# Minibinder variants against a Burkholderiales DUF4243 protein

The starting design is an 83-residue helical minibinder against a DUF4243 domain-containing protein from Burkholderiales. Its helices 1 and 2 lie against a helical stretch near the target's N-terminus, while helix 4 reaches a neighbouring loop and helix. All structures and binding outcomes here are computed, not measured.

Target: MTMQSVQQLDIFADSRDVMLRNDVLERLQRRDATAARTALERLAGDYPDDDTLAAMTMLVHELERATTAPFADHAALASARRHLEDEVVPAARRTLSAQTVHAWLAPCWRELSARAATLAFRGTDAENHAAPLWLLAGDWAAARDAVEGIESWWRIPAPLAWMTEARYRAAGLDTAWPLLAELAWLAPVRFAALLSALGDASLDTLRRRFDAAFPGTGEVDDYAWFPAWLLVVKPALAGQLGEARVQRDRAASRATALLGEILRREHEGDQHELVSLRQAFSRMHAGLFEAYMATRNVQHR

Starting design: SKYDKFFKQMRFLIMLYQKHGKKKAAREQIVARAKELAEEFNNPQLIGFYEFFKKHVLAKGDYDELMDAFFGFDISFYADLNS

Predicted structure:
């Protein structure tokens, strides 16, 4: 027979490696550790140089090592977290589809989160805590509960950011505005990072608008003024932003509260105090005050 | 469920497309097999996926797009079935 006759051959019979990989993938997607191991051994036995083996072996091993044992200390959690991030996540991305990889990894994060439950929050080691792991697992209620266990969590940038994300994911942007404001005042760098991580179309539009129009220094600390700026461009948010815990030691927080009071008095026609409040706001941020006054020249009656 | 066979065998055909899909004869054989598979179940959603698969494979479409579409369909199919 000629080589052309061989090329007409049954491609299904000549692709046992594909069949064996398919068997491993099926068992991995079902998270059946014993069946996945058996299928993997078959693939490795027949095709020891198959380039999928390393990643598949990592995932099978992760299924086999599942445990409920609490972490003894933060270092043990840190080691387990690095292993999941540096070895298991990349193996899952190489092996599973983009559609399924997050759902497959969620039980892995849930296991770490549950095992981390007795570890206290440490400000110098924030990421080694159950709360951010619950967020990675997609369990917003468990993340909120873990943050609530941190004394005065709203005064600490990382727990505040975790609670803000949990609230956003569970109930949407409208419920998250008070905490977004508090985070912007407390930690502008982390606030900017959170906006990027949330991927909300409305927030992305507002951020681009702020970046283009806000009369500031162009530095990341300008984001502390994002809530006050929101009141200038979207005064309908005054109710939600008014629910934020004022941070008296932060000029941008005091300015947001002051502008909210100015807008309320304008609506109620209380003109006498309005002049002195506007002067106080001008002293807090002259450029933002000019933006506010521009809206008054068009809208105010 | 009886539909597990469809999804396992369709994934196999998609992986065969990755290995052999440069050859026109292989693409035609893969599509013919997918047709037989989809017709076995007499289910409009499975036929619909087959029609997408056929179009994509015969157009020499991207493997990663095809696999992503397959897993998206797998998830949505079982969500509808179990609702």
């Amino acid at each position: 027979m000629t080589m052309q006759s061989v090329q007409q051959l049954d491609i299904f019979a000549d692709s046992r490696d594909v069949m064996l990989r398919n068997d491993v993938l099926e068992r991995l997607q079902r998270r059946d550790a014993t069946a996945a191991r058996t299928a993997l051994e078959r693939l490795a036995g027949d095709y020891p140089d198959d380039d999928t083996l390393a990643a598949m072996t990592m995932l099978v091993h992760e299924l086999e090592r599942a445990t409920t044992a609490p972490f003894a200390d933060h270092a043990a959690l840190a080691s387990a977290r690095r292993h999941l991030e540096d070895e298991v996540v990349p193996a899952a991305r190489r092996t599973l589809s983009a559609q399924t990889v997050h759902a497959w990894l969620a039980p892995c994060w849930r296991e770490l989160s549950a095992r981390a439950a007795t570890l206290a929050f440490r400000g110098t080691d924030a990421e080694n805590h159950a709360a951010p792991l619950w967020l990675l697992a997609g369990d917003w209620a468990a993340a909120r509960d873990a943050v609530e266990g941190i004394e005065s969590w709203w005064r600490i940038p990382a727990p505040l950011a975790w609670m803000t994300e949990a609230r956003y994911r569970a109930a949407g942007l409208d419920t998250a505005w008070p905490l977004l404001a508090e985070l912007a005042w407390l930690a502008p760098v982390r606030f900017a990072a959170l906006l990027s991580a949330l991927g909300d179309a409305s927030l992305d539009t507002l951020r681009r608008r702020f970046d283009a129009a806000f009369p500031g220094t162009g530095e990341v600390d300008d984001y502390a003024w994002f809530p006050a700026w929101l009141l200038v461009v979207k005064p309908a948010l005054a109710g939600q932003l008014g629910e934020a815990r004022v941070q008296r030691d932060r000029a941008a927080s005091r300015a947001t509260a002051l502008l909210g009071e100015i807008l309320r008095r304008e609506h109620e026609g209380d003109q006498h105090e309005l002049v002195s409040l506007r002067q106080a706001f001008s002293r807090m941020h002259a450029g933002l005050f000019e933006a506010y006054m521009a809206t008054r020249n068009v809208q105010h009656r | 469920s009886k539909y597990d066979k469809f999804f396992k065998q369709m994934r196999f055909l998609i992986m065969l497309y990755q290995k052999h899909g440069k050859k026109k004869a292989a693409r035609e054989q893969i599509v013919a097999r997918a047709k037989e598979l989809a017709e076995e179940f007499n289910n409009p959603q499975l036929i619909g996926f087959y029609e997408f698969f056929k179009k994509h494979v015969l157009a020499k479409g991207d493997y990663d797009e095809l696999m992503d579409a397959f897993f998206g369909f797998d998830i949505s199919f079982y969500a509808d079935l179990n609702s």

Each variant is made from the reference, the best design so far, and compared with it.

## 1. Ala26 to Thr

It would seem that Ala26 to Thr leaves predicted affinity lower. Ala26, on binder helix 2, only grazes target Ile11, and the variant cannot be placed reliably on the target. A larger, branched side chain may fit poorly here or destabilize the helix. Alanine stays.

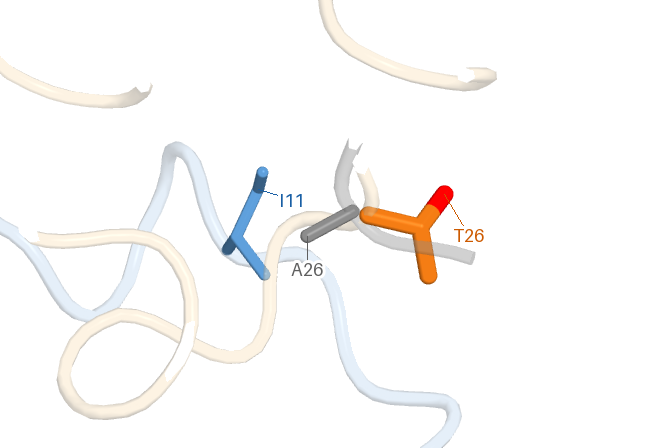
Ala26 to Thr laid onto the reference pose, with the old side chain gray, the new one orange and target Ile11 blue. Here and below, any dashes link polar atoms that lie close in one sampled model; the text follows the consensus of the predictions, so the two can differ.

## 2. Asp68 to Asn

If Asp68 to Asn is introduced, binding is predicted to improve. The aspartate, on helix 4, only brushes target Ser97, Ala98 and Gln99, whereas asparagine hydrogen-bonds to the backbone of Ala98. Losing the negative charge or gaining a hydrogen-bond donor could explain this. Binder Phe71 loses contact with target Gln29, but the variant becomes the reference.

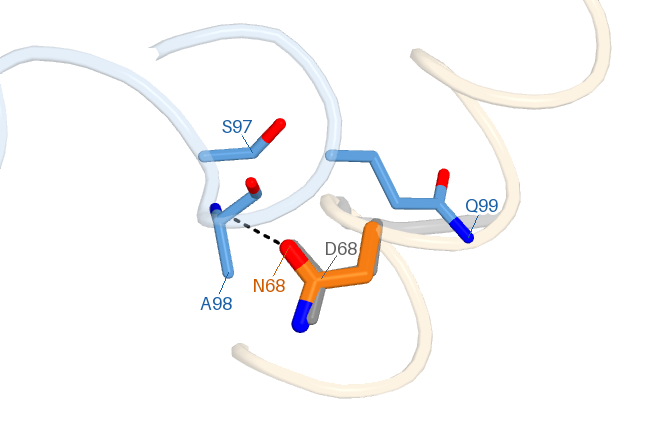
Asp68 to Asn beside target Ser97, Ala98 and Gln99.

## 3. Phe12 to Asp

With Phe12 to Asp installed, the design is expected to be a far inferior binder. On helix 1, the binder's Phe12 rests against a hydrophobic patch formed by the target's Phe12, Val18 and Met19. The variant has no dependable binding pose, probably because it gives up that packing and would bury a charge. Phenylalanine is retained.

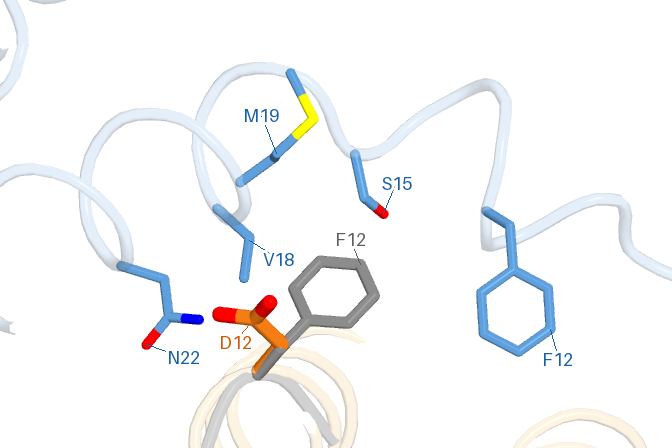
Phe12 to Asp laid onto the reference pose, with target Phe12, Ser15, Val18, Met19 and Asn22.

## 4. Arg11 to Gly

Set against the reference, the Arg11 to Gly variant is modelled as a much weaker binder. From helix 1, Arg11 hydrogen-bonds to target Asn22 and Gln29 and lies against Glu26. Glycine has no side chain to do this and may also loosen the helix, which could be why the variant's placement is uncertain. Arginine stays.

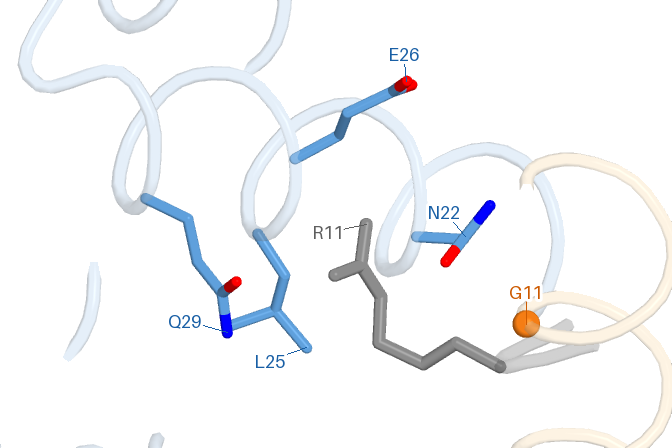
Arg11 to Gly with target Asn22, Leu25, Glu26 and Gln29.

## 5. Arg33 to Gln

The Arg33 to Gln variant's predicted affinity is about unchanged. Both side chains reach from helix 2 to pack against target Phe12, suggesting that this contact does not need a positive charge. The reference keeps Arg33.

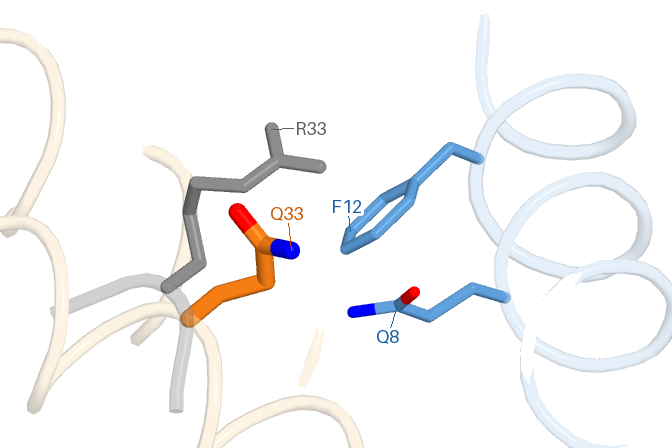
Arg33 to Gln near target Gln8 and Phe12.

## 6. Phe71 to Thr

For Phe71 to Thr, the computed verdict is improved binding. Phe71, on helix 4, leans on target Ser97 and Thr100. Threonine keeps both contacts and adds a hydrogen bond to Ser97, so a small hydroxyl-bearing residue appears to suit this polar spot better than a ring. Thr71 is carried forward with Asn68.

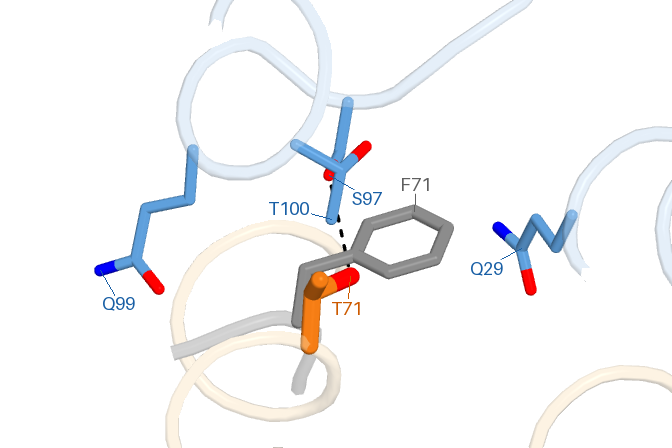
Phe71 to Thr with target Gln29, Ser97, Gln99 and Thr100.

## 7. Lys8 to Phe

Lys8 to Phe appears to leave predicted affinity higher. Lys8, on helix 1, forms salt bridges with target Asp23 and Glu26 and packs against the latter. Phenylalanine gives up the bridges but keeps a backbone hydrogen bond to target Asn22 and spreads across all three residues.

Elsewhere, binder Arg11 gains a salt bridge to Glu26 while losing its packing against Asn22, and binder Lys19 and Gln29 pick up contacts with target Val18 and Ile11, respectively. The broader packing and the replacement bridge plausibly outweigh the losses. Phe8 joins the reference.

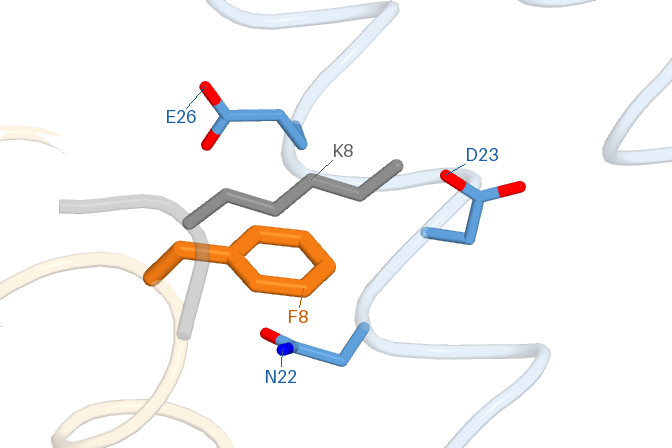
Lys8 to Phe against target Asn22, Asp23 and Glu26.

## 8. Phe8 to Arg

If Phe8 is mutated to Arg, binding is expected to weaken. Arginine retains the backbone hydrogen bond to target Asn22 and the contact with Glu26, but loses the packing against Asn22 and Asp23. Despite its acidic neighbours it forms no salt bridge, so nothing seems to compensate. Phe8 stays.

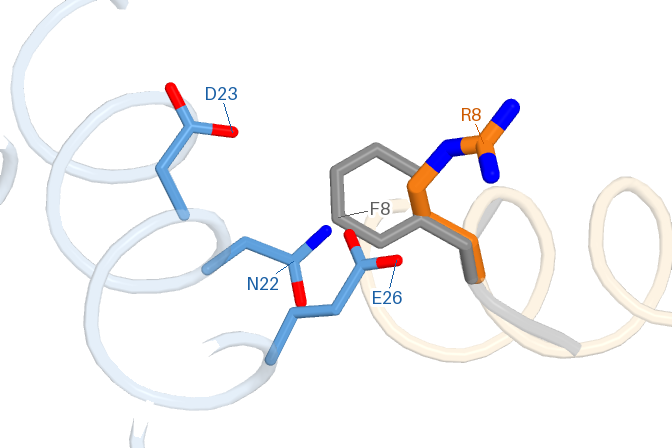
Phe8 to Arg against target Asn22, Asp23 and Glu26.

## 9. Arg11 to Leu

With Arg11 to Leu in place, the design is predicted to be a much poorer binder. Arg11 now hydrogen-bonds to target Asn22 and Gln29, touches Leu25 and pairs with Glu26, whereas the variant cannot be positioned with confidence. Leucine favors helices yet fares badly, as glycine does, which points to the lost polar contacts as the shared cause. The mutation is dropped.

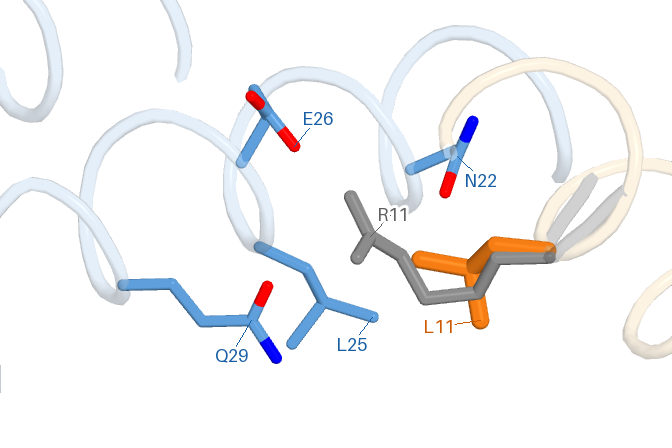
Arg11 to Leu laid onto the reference pose, with target Asn22, Leu25, Glu26 and Gln29.

## 10. Asp74 to Arg

Compared with the reference, the Asp74 to Arg variant is modelled as a stronger binder. Asp74, on helix 4, makes no lasting contact with the target. The longer, positive arginine forms a salt bridge with target Glu26, apparently worth more than any repulsion from nearby target Arg30. Binder Arg11 also gains a hydrogen bond to the backbone of target Asn22, while binder Lys19 and Thr71 lose their packing against target Val18 and Thr100, respectively. Arg74 is carried forward.

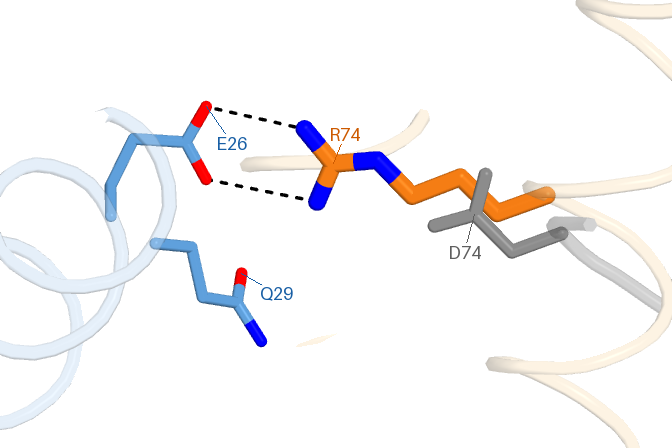
Asp74 to Arg near target Glu26 and Gln29.

## 11. Phe12 to Trp

The Phe12 to Trp variant's computed affinity is roughly maintained. Tryptophan covers target Phe12, Val18 and Met19 just as phenylalanine does. The patch seems to accept a larger aromatic without rewarding it, and the reference is unchanged.

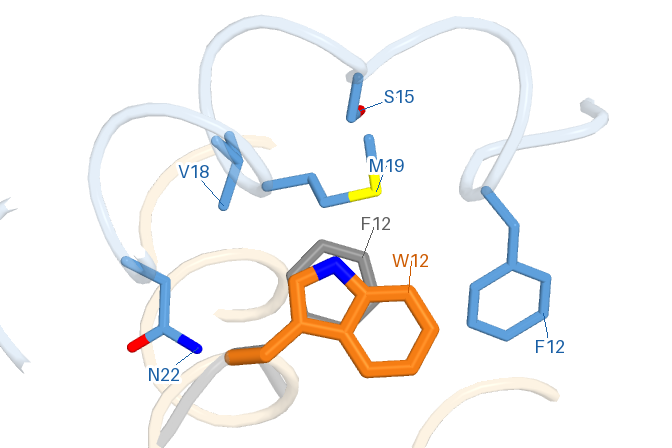
Phe12 to Trp with target Phe12, Ser15, Val18, Met19 and Asn22.

## 12. Met15 to Gln

For Met15 to Gln, the predicted verdict is much worse binding. Met15, on helix 1, nestles among target Val18, Arg21, Asn22 and Leu25, and no trustworthy pose emerges without it. Glutamine is similar in length, so its polar amide is the likely problem in a site that suits a flexible hydrophobic chain. Methionine stays.

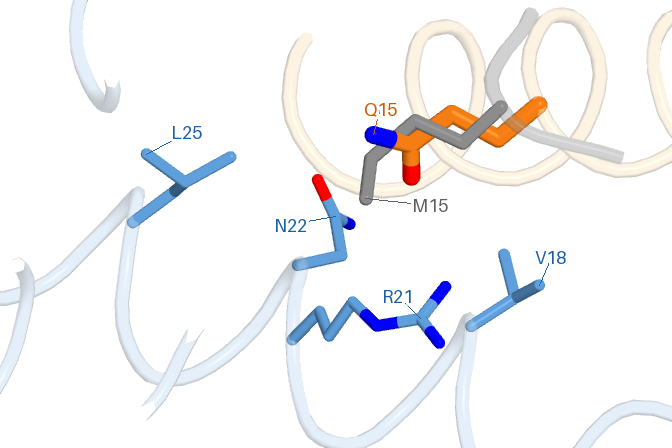
Met15 to Gln with target Val18, Arg21, Asn22 and Leu25.

## 13. Phe8 to Gly

It would seem that Phe8 to Gly lowers predicted affinity. The backbone hydrogen bond to target Asn22 survives, but all packing at this position disappears. Binder Arg11 also loses its bond to the Asn22 backbone, and binder Phe12 its contact with target Phe12. Binder Arg74 is no longer close to target Arg30, which apparently does not compensate. The ring may help seat helix 1, and it is retained.

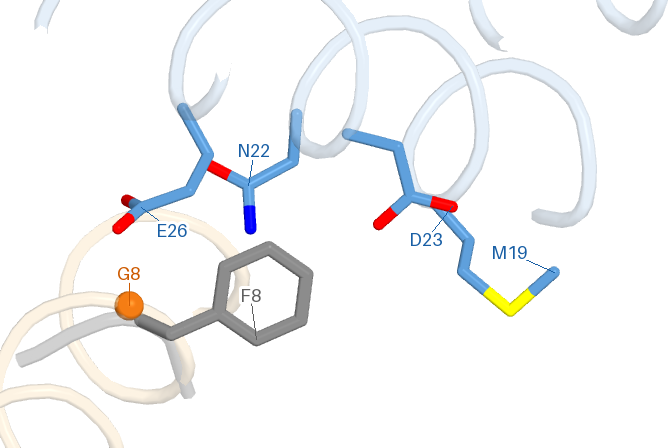
Phe8 to Gly with target Met19, Asn22, Asp23 and Glu26.

## 14. Asn68 to Tyr

If Asn68 to Tyr is introduced, binding is expected to stay about the same. In the current reference, Asn68 makes a backbone hydrogen bond to target Gln99. Tyrosine keeps it and adds packing against Gln99, and binder Lys19 regains target Val18. The contacts do not explain why these additions bring no gain. Asn68 stays.

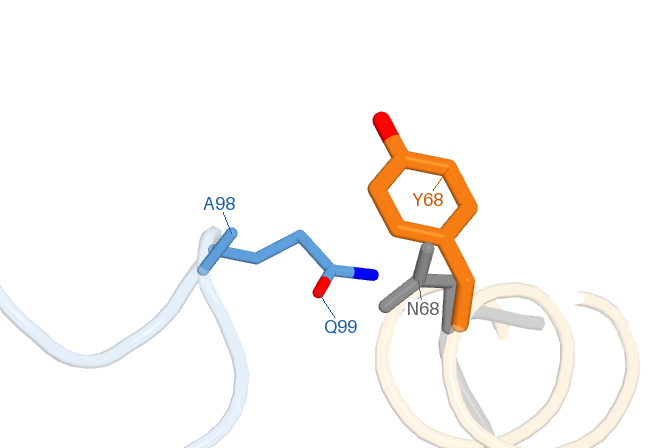
Asn68 to Tyr beside target Ala98 and Gln99.

## The best design and what the target favors

The best design combines Lys8 to Phe, Asp68 to Asn, Phe71 to Thr and Asp74 to Arg. It is predicted to bind far better than the start, with a confidently modelled interface.

Final design: SKYDKFFFQMRFLIMLYQKHGKKKAAREQIVARAKELAEEFNNPQLIGFYEFFKKHVLAKGDYDELMNAFTGFRISFYADLNS

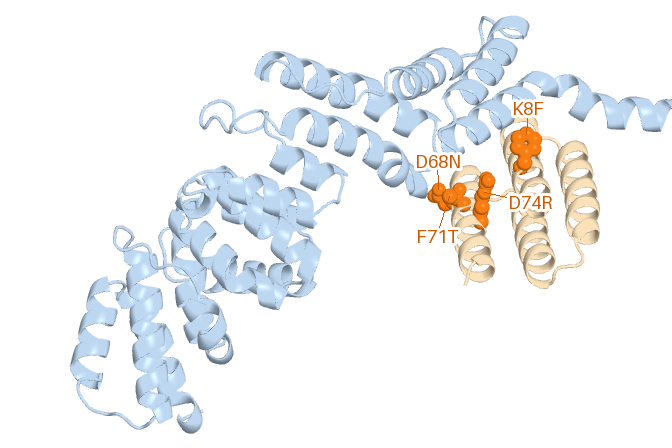
The final complex, with the target pale blue, the binder pale orange and side chains that differ from the start as orange spheres.

The predictions favor an interface carried by binder helix 1: phenylalanine at position 8 for broad packing, arginine at 11 for polar bonds to target Asn22, Glu26 and Gln29, and an aromatic at 12 with methionine at 15 around target Val18. On helix 4, they favor a neutral residue at 68, threonine at 71 beside target Ser97, and arginine at 74 facing target Glu26. On helix 2, alanine is preferred to threonine at 26, while 33 accepts arginine or glutamine.

The largest predicted losses come from putting charged or polar groups at hydrophobic positions 12 and 15, or from removing the polar contacts of Arg11. Replacing the ring at position 8 with arginine or glycine is also disfavored.